# Editing a minibinder against BrxF

The target was BrxF, a P-loop-containing protein of the BREX-3 system from Bacillota.

Target sequence: MGLTDEITNALMIFSHKFYQLLLIAGDDSHKKSLLLKQIAESGNYAYVNLNLALSERLMMIPSHEHSLFVNQCIDEIINGISAETVIFDHIEILFEKPLNTDPMVLLKNISRHRKLISDWPGIIKDDILIYAKPGHREYVKYPVEVDYTIIDIDQNYKASF

Starting binder: MMSDEEAEKFFENNPDAYRPLYRFISGEYTTLEGVEKGYLTEEEAEAILAYYAMKVREKLKKQ

Structure prediction before any mutation:
């Protein structure tokens, strides 16, 4: 099954899972952003650069309080969007240590109540989602779960629908 | 000096620049320190300051 067919299938079914979450993994960030922007133009979607949207809100908050307000800032972003489905691109800020948040838990919690398509700013290898590289302070791994949907643009992971 | 429009385009065209932006916001370094230590390019430092100033002005207009 080709990548275009996988994306089409994922878009039809991801909102029926426990987490209404579609993650786009892969090494080519430019290719992922183009894909997400094309999806945003095709329907009732709102495209969000989360790095910028969250930074804007956090810069008005003292830095030692950022971890206390990150979830409120995310809620404000989501509640300001009327589109049926939200698209997050550029989510690397969620991995910054001062926020003291688990990016996967945050995305899953949003997706319980809102249709969410999100960039994963990393790769998938051996059924593990990976961000950053070993030795970096932001390095994390998450085993893949069946309760959400993943498309790997590098096609090293076969999507399960 | 970078304009508001140039700062917005800089971050749109350089999504990886969020990291130096947020690390500046969180107090990890000043822009001068960041450039001196190689954490920032001079262009990134200029963009961070312009973007911050633009957002402060936008906040004040909403008052």
């Amino acid at each position: 099954m080709g990548l275009t067919d996988e994306i089409t299938n994922a878009l039809m079914i991801f909102s029926h899972k426990f987490y209404q979450l579609l993650l786009i993994a892969g090494d080519d960030s430019h290719k992922k952003s183009l894909l997400l922007k094309q999806i945003a133009e095709s329907g009732n979607y709102a495209y969000v650069n989360l790095n910028l949207a969250l930074s804007e809100r956090l810069m008005m908050i003292p830095s030692h309080e950022h971890s206390l307000f990150v979830n409120q800032c995310i809620d404000e972003i989501i509640n300001g969007i009327s589109a049926e489905t939200v698209i997050f691109d550029h989510i690397e800020i969620l991995f910054e240590k001062p926020l003291n948040t688990d990016p996967m838990v945050l995305l899953k919690n949003i997706s319980r109540h809102r249709k969410l398509i999100s960039d994963w700013p990393g790769i998938i290898k051996d059924d593990i989602l990976i961000y950053a590289k070993p030795g970096h302070r932001e390095y994390v791994k998450y085993p893949v779960e069946v309760d959400y949907t993943i498309i790997d643009i590098d096609q090293n992971y076969k999507a399960s629908f | 000096m970078m304009s508001d429009e140039e700062a917005e385009k800089f971050f749109e065209n350089n999504p990886d620049a969020y990291r130096p932006l947020y690390r500046f916001i969180s107090g990890e370094y000043t822009t001068l320190e960041g450039v001196e230590k190689g954490y920032l390019t001079e262009e990134e430092a200029e963009a961070i300051l312009a973007y911050y100033a633009m957002k402060v002005r936008e906040k004040l207009k909403k008052q």

All structures and effects on binding described here were computed, not measured.

## Round 1: L21A and K55Y

The binder's Leu21 grazed the target's Leu52 and Ser55, while its Lys55 lay against Met59 and formed a salt bridge with Glu56. The variant was predicted to bind more weakly than the start. It could not be placed reliably, but tyrosine lacks the charge for that bridge, a possible cost.

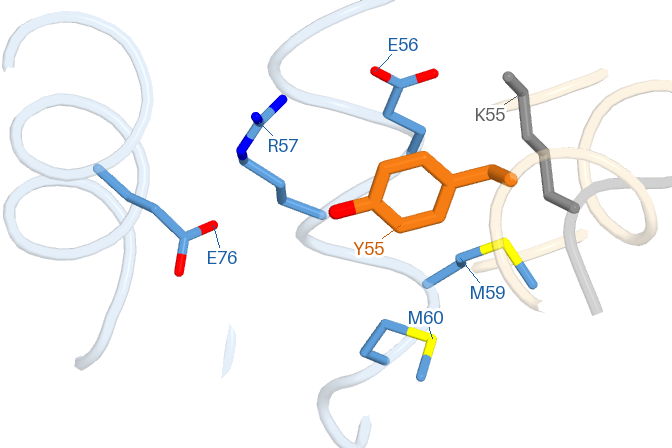
K55Y near the target's Glu56 and Met59, with the old side chain gray, the new one orange and target residues blue. In every panel, a dashed line is a polar contact in that particular model; the text follows the consensus of the predictions, so the two can differ.

## Round 2: L21N and E28Q

Leu21 became polar, and Glu28, a binder loop residue paired with the target's Arg137, became neutral. Predicted binding was far weaker. With the pose uncertain, the lost charge and a less stable binder helix were both possible causes.

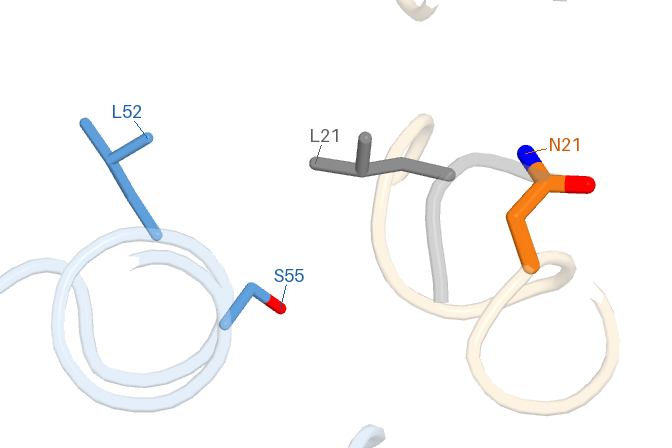
L21N beside the target's Leu52 and Ser55.

## Round 3: S26Y and E28H

Rings replaced Ser26, whose backbone hydrogen-bonded to the target's Ser63, and Glu28, the partner of the target's Arg137. This design was expected to bind much more weakly. No dependable pose emerged; crowding or loss of the acid may have contributed.

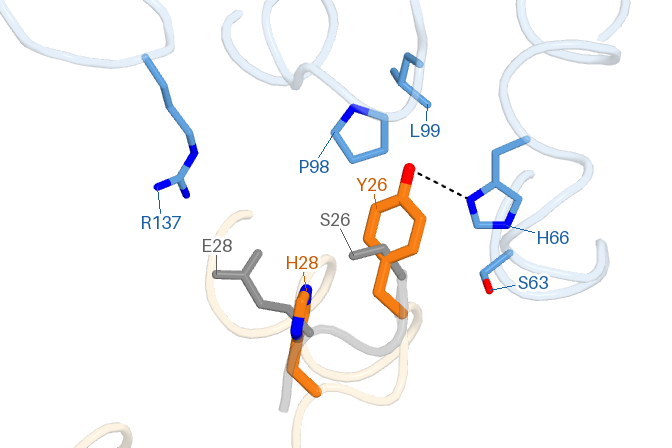
S26Y and E28H near the target's Ser63, His66 and Arg137.

## Round 4: Y18K and K59I

Tyr18 rested against the target's Asn51 and Glu92 and hydrogen-bonded to Tyr131, while Lys59 touched the target's Met60. The pair was predicted to weaken binding. Its placement was too uncertain to suggest which edit mattered.

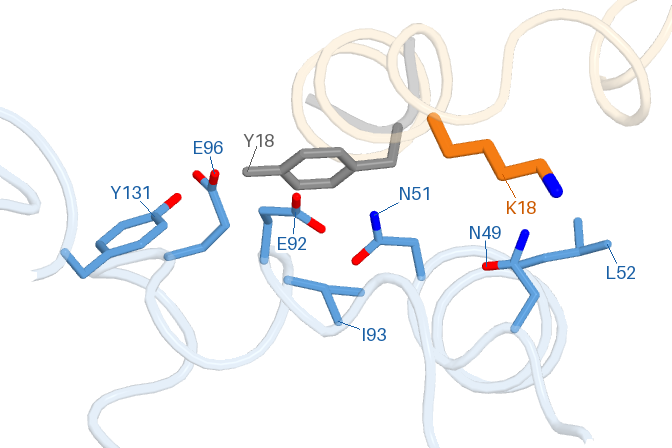
Y18K near the target's Asn51, Glu92 and Tyr131.

## Round 5: L21P and Y22F

Leu21 met the target only lightly, but neighboring Tyr22 nestled among the target's Leu58, His66, Ile93, Glu96, Pro98 and Leu99, hydrogen-bonding to His66. Modelled binding became far weaker, with no trustworthy pose. Proline probably disrupted the binder's second helix, obscuring any effect of removing the hydroxyl.

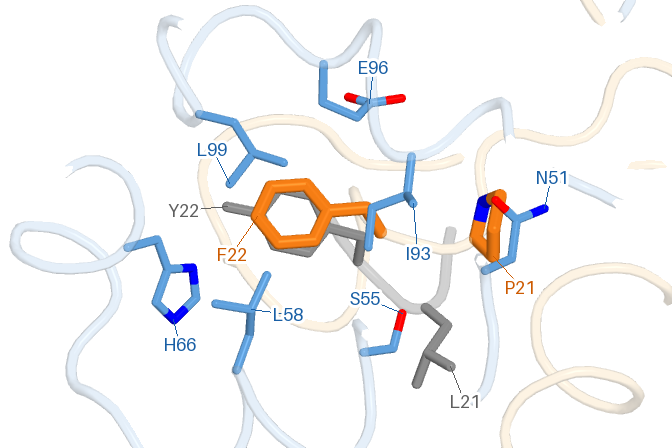
L21P and Y22F near the target's Ser55, His66 and Ile93.

## Round 6: Y18Q and S26I

These edits replaced the ring beside the target's Asn51, Glu92 and Tyr131, and the serine bonded to its Ser63. The variant was predicted to bind far more tightly and became the best design so far, with both edits carried forward.

Gln18 hydrogen-bonded to the target's Asn51 and touched Leu52, while Ile26 leaned on the target's Ser63. An amide meeting an amide, perhaps helped by added nonpolar surface, apparently outweighed losses elsewhere, including the binder's salt bridge to Arg137.

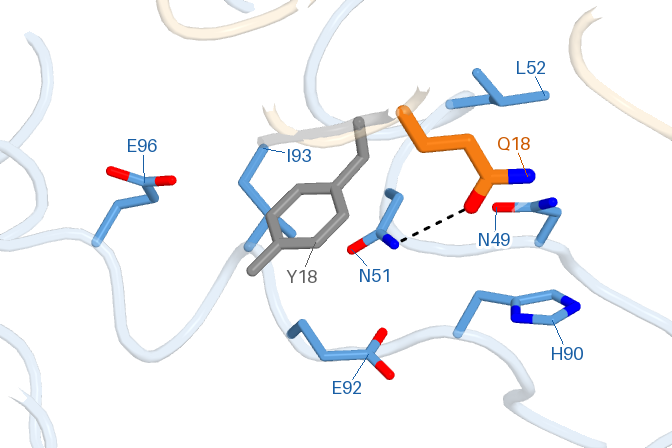
Y18Q beside the target's Asn51 and Leu52.

## Round 7: R23K and K59Y

Arg23 formed salt bridges with the target's Glu96 and Glu138, close to the like-charged Arg137. Lys59, in the binder's fourth helix, now paired with the target's Glu56 as well as touching Met60. Much tighter binding was predicted, and both edits entered the best design so far.

Lys23 kept arginine's partners, while Tyr59 gave up the salt bridge and lay against the target's Met60. Aromatic rings suit methionine, making tyrosine the likelier contributor, although it was not tested alone.

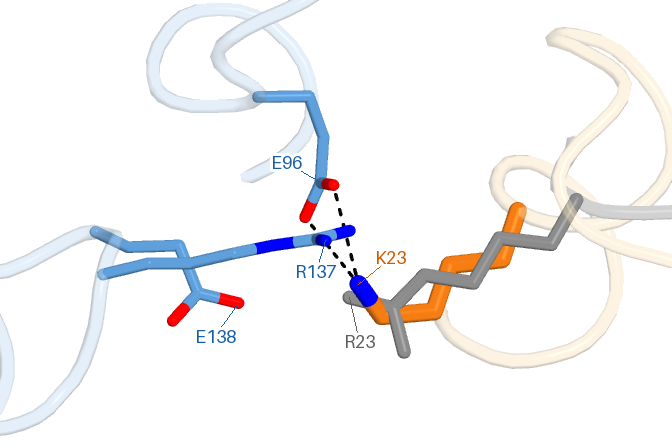
R23K among the target's Glu96, Arg137 and Glu138.

## Round 8: Q18T and V56M

Gln18 engaged the target's Asn51 and Leu52, and Val56 just brushed its Met60. The variant was predicted to bind more weakly than the best design so far. Thr18 kept the same partners and the binder's Met56 made fuller contact with Met60, so the contacts did not explain the decline.

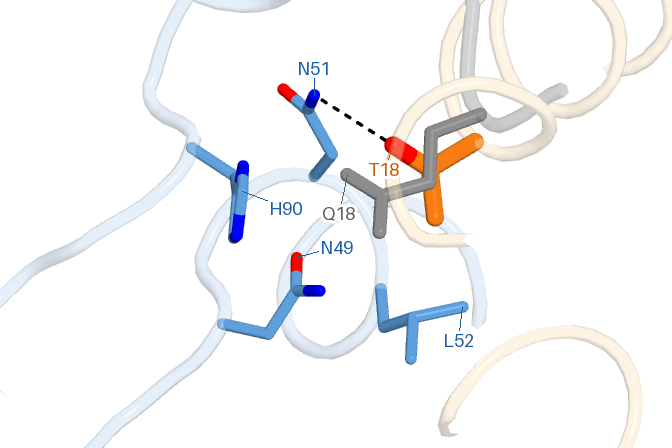
Q18T beside the target's Asn51 and Leu52.

## Round 9: I26S and Y59F

Ile26 had settled against the target's His66, Glu96 and Pro98, and Tyr59 against its Met60. Predicted binding was about the same, and neither edit was kept. Ser26 regained its backbone bond to the target's Ser63, and Phe59 still met Met60. Unless the effects cancelled, neither the isoleucine nor the tyrosine hydroxyl was essential.

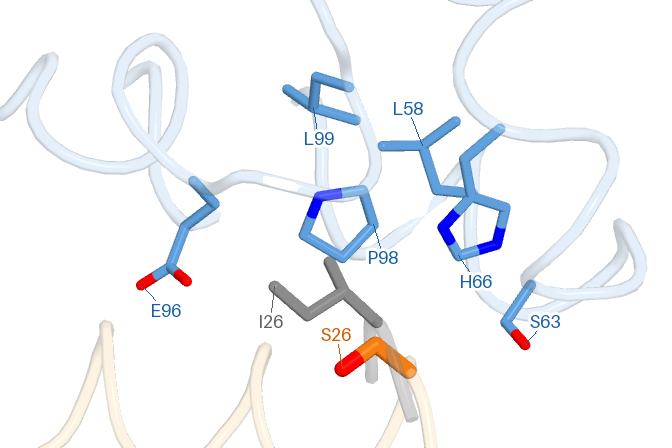
I26S near the target's Ser63, His66 and Pro98.

## Round 10: F11K and K23Q

Phe11, in the binder's first helix, touched the target's Leu52, and Lys23 bridged the target's Glu96 and Glu138. The design was expected to bind far more weakly and had no reliable pose. Losing a hydrophobic contact, a complementary charge or both could have been responsible.

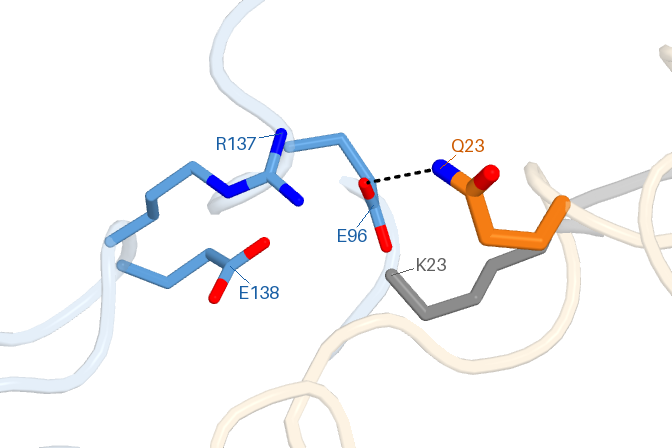
K23Q near the target's Glu96 and Glu138.

## Round 11: A7L and K23R

Ala7 had no lasting contact with the target, whereas Lys23 paired with its Glu96 and Glu138. The variant was predicted to bind more tightly and, with both edits, became the best design so far.

Leu7 also stayed clear of the target, and Arg23 kept the same bridges. Arginine's broader charged group may have suited the acids better, or leucine may have steadied the binder; the contacts did not distinguish these explanations.

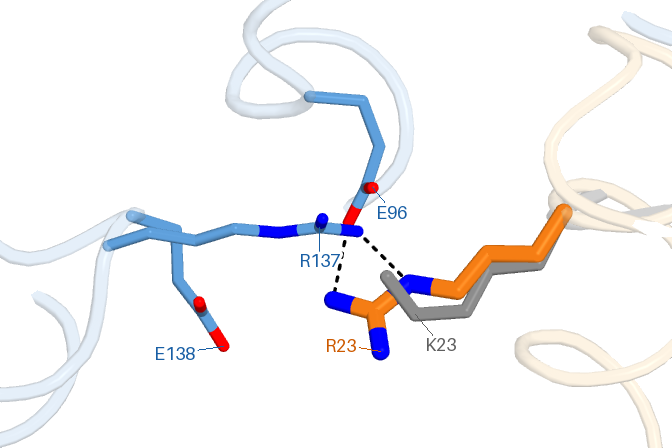
K23R among the target's Glu96, Arg137 and Glu138.

## Round 12: R19V and Y22H

Arg19 hydrogen-bonded to the target's Tyr131, and Tyr22 lay across its Asn51, Glu92, Ile93 and Glu96. Computed binding was much weaker. Val19 touched the target's Glu92 instead, while His22 gained a hydrogen bond to Glu96 but no longer reached Asn51. The smaller ring may have filled the site poorly, though valine also favors helices less than arginine does.

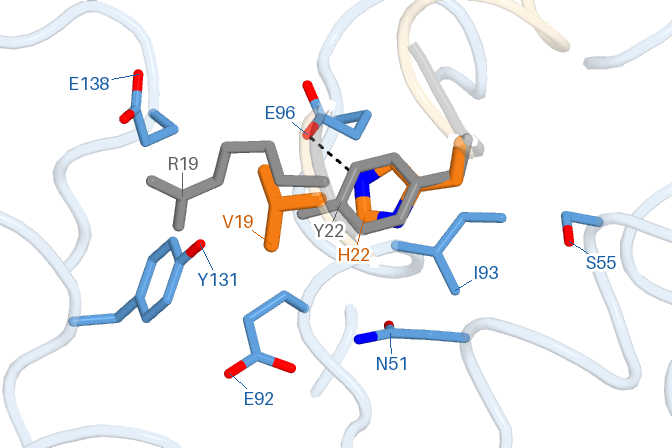
R19V and Y22H near the target's Glu92, Glu96 and Tyr131.

## Round 13: V56P and E58K

The binder's Val56 skimmed the target's Met60, and its Glu58 sat near the target's similarly charged Glu56. Far weaker binding was predicted, and the pose was unresolved. Proline probably distorted the fourth helix, masking any benefit of the charge reversal.

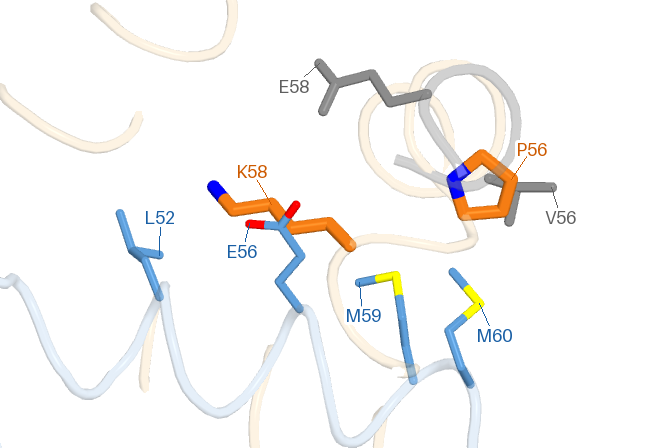
V56P and E58K laid onto the earlier design's pose, near the target's Glu56 and Met60.

## Round 14: R23D and I25V

Arg23 bridged the target's Glu96 and Glu138, while Ile25 fitted against its Ser55, Leu58 and Met59. The pair was predicted to bind far more weakly. No convincing pose was found, but aspartate would likely repel both acids, and valine would offer less surface.

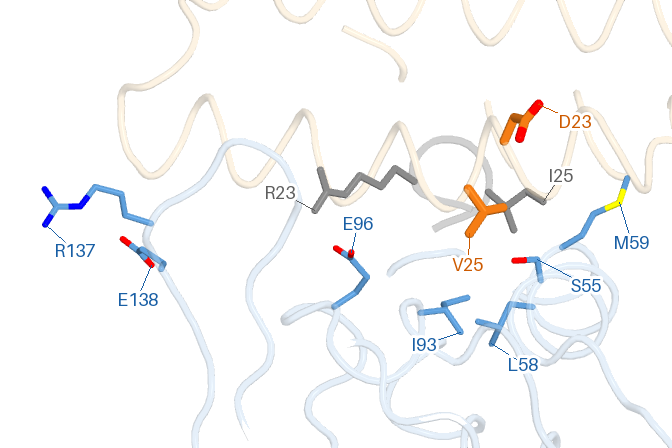
R23D and I25V near the target's Met59, Glu96 and Glu138.

## Round 15: Q18W and I26S

Gln18 hydrogen-bonded to the target's Asn51, and Ile26 touched its His66 and Glu96. Predicted binding fell sharply. Trp18 lost the hydrogen bond and spread over the target's Glu92, Ile93 and Glu96, while Ser26 touched Pro98. The binder's Tyr22 lost contact with Asn51 and Glu92, suggesting that tryptophan displaced it. Serine had appeared tolerable in round 9, which also pointed to tryptophan.

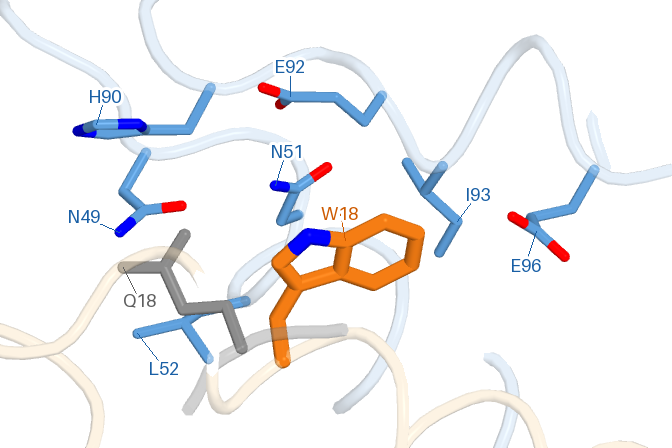
Q18W near the target's Asn51, Glu92 and Ile93.

## Round 16: R19Q and Y59W

Arg19 bonded to the target's Tyr131, and Tyr59 rested on its Met60. Expected binding was essentially unchanged, and neither edit was adopted. Gln19 only grazed the target's Glu96, while Trp59 maintained the methionine contact. The bond to Tyr131 seemed dispensable, unless the larger ring compensated.

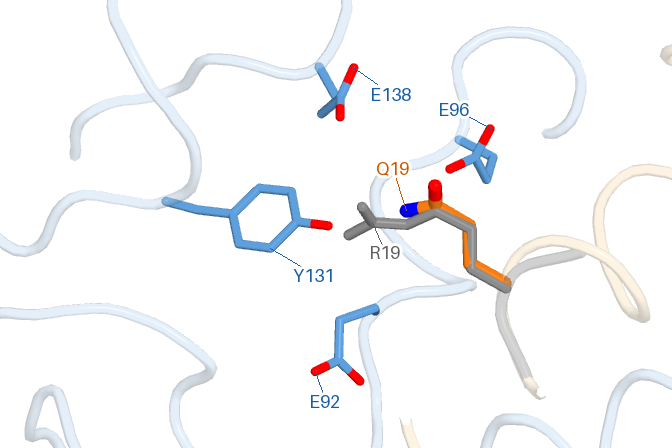
R19Q near the target's Glu96 and Tyr131.

## Round 17: R23K and K55R

Arg23 paired with the target's Glu96 and Glu138; Lys55 paired with its Glu56 and touched Met59. Despite conserving charge, the variant was predicted to bind more weakly. Lys23 kept its bridges, whereas Arg55 kept its neighbors but lost the bridge. That loss, or a preference for arginine at position 23, could have accounted for the decline.

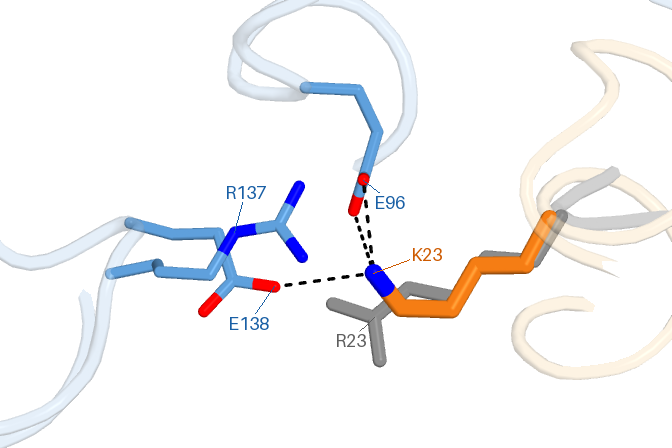
R23K beside the target's Glu96 and Glu138.

## Round 18: I25L and K55L

Leucines replaced Ile25, which met the target's Ser55, Leu58 and Met59, and Lys55, the partner of its Glu56. Weaker binding was predicted. Leu25 no longer reached the target's Leu58, and Leu55 kept its neighbors without the salt bridge. Shape at one position and charge at the other may both have mattered.

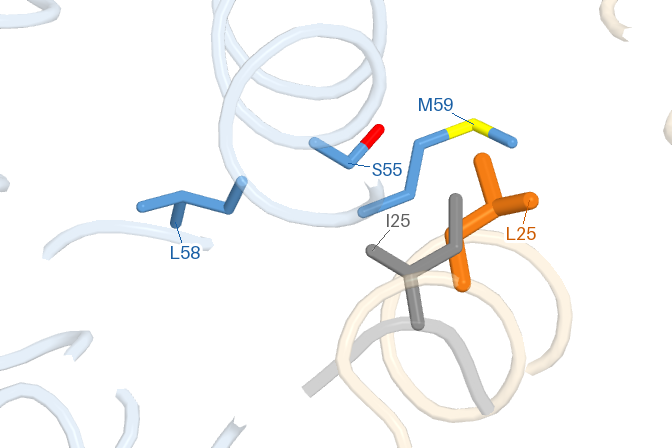
I25L beside the target's Ser55, Leu58 and Met59.

## Round 19: T30D and K55L

Thr30, in a binder loop, had no persistent target contact, while Lys55 paired with the target's Glu56. This design was predicted to bind much more weakly. Asp30 remained off the interface, and Leu55 again lacked the bridge. The binder's Glu28 also lost its pairing with the target's Arg137, hinting that aspartate disturbed the loop.

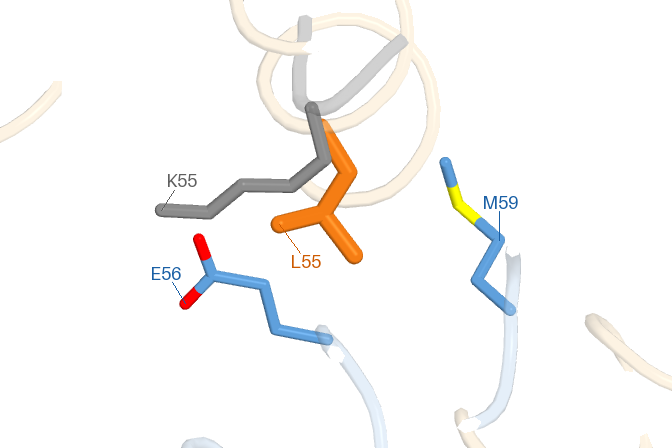
K55L beside the target's Glu56 and Met59.

## What the predictions favor

The best design overall came from round 11 and differed from the start by A7L, Y18Q, S26I and K59Y. It was predicted to bind far more tightly than the start, with a confidently modelled interface.

Final binder: MMSDEELEKFFENNPDAQRPLYRFIIGEYTTLEGVEKGYLTEEEAEAILAYYAMKVREYLKKQ

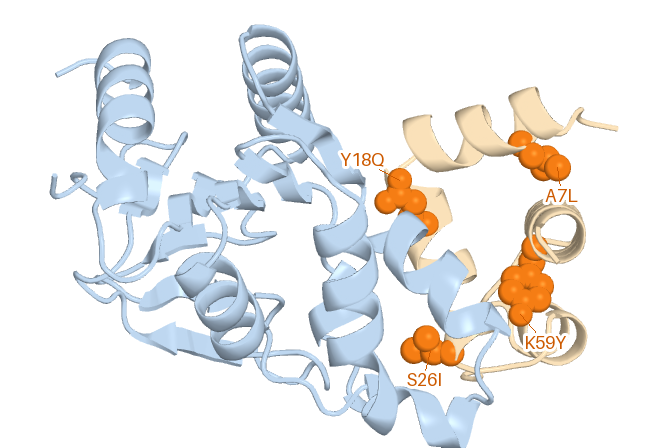
The final complex, with the target pale blue, the binder pale orange and side chains differing from the start as orange spheres.

Because edits came in pairs, individual preferences remain inferences. On the binder's second helix, the predictions favor glutamine at 18 to hydrogen-bond with the target's Asn51, tyrosine at 22 over the target's Ile93 and neighboring acids, and isoleucine at 25 against its Leu58 and Met59. Position 23 calls for a positive charge, probably arginine, facing the target's Glu96 and Glu138. Positions 19 and 26 appear more forgiving.

On the fourth helix, they favor lysine at 55 opposite the target's Glu56 and an aromatic ring at 59 against its Met60, where tyrosine, phenylalanine and tryptophan all seemed acceptable. The binder's Phe11, Leu21 and Glu28 are best left in place, as every variant altering them was predicted to bind more weakly.

The predictions argue against proline within these helices, tryptophan at 18, a neutral or acidic residue at 23, aspartate at 30, and giving up the salt bridge at 55.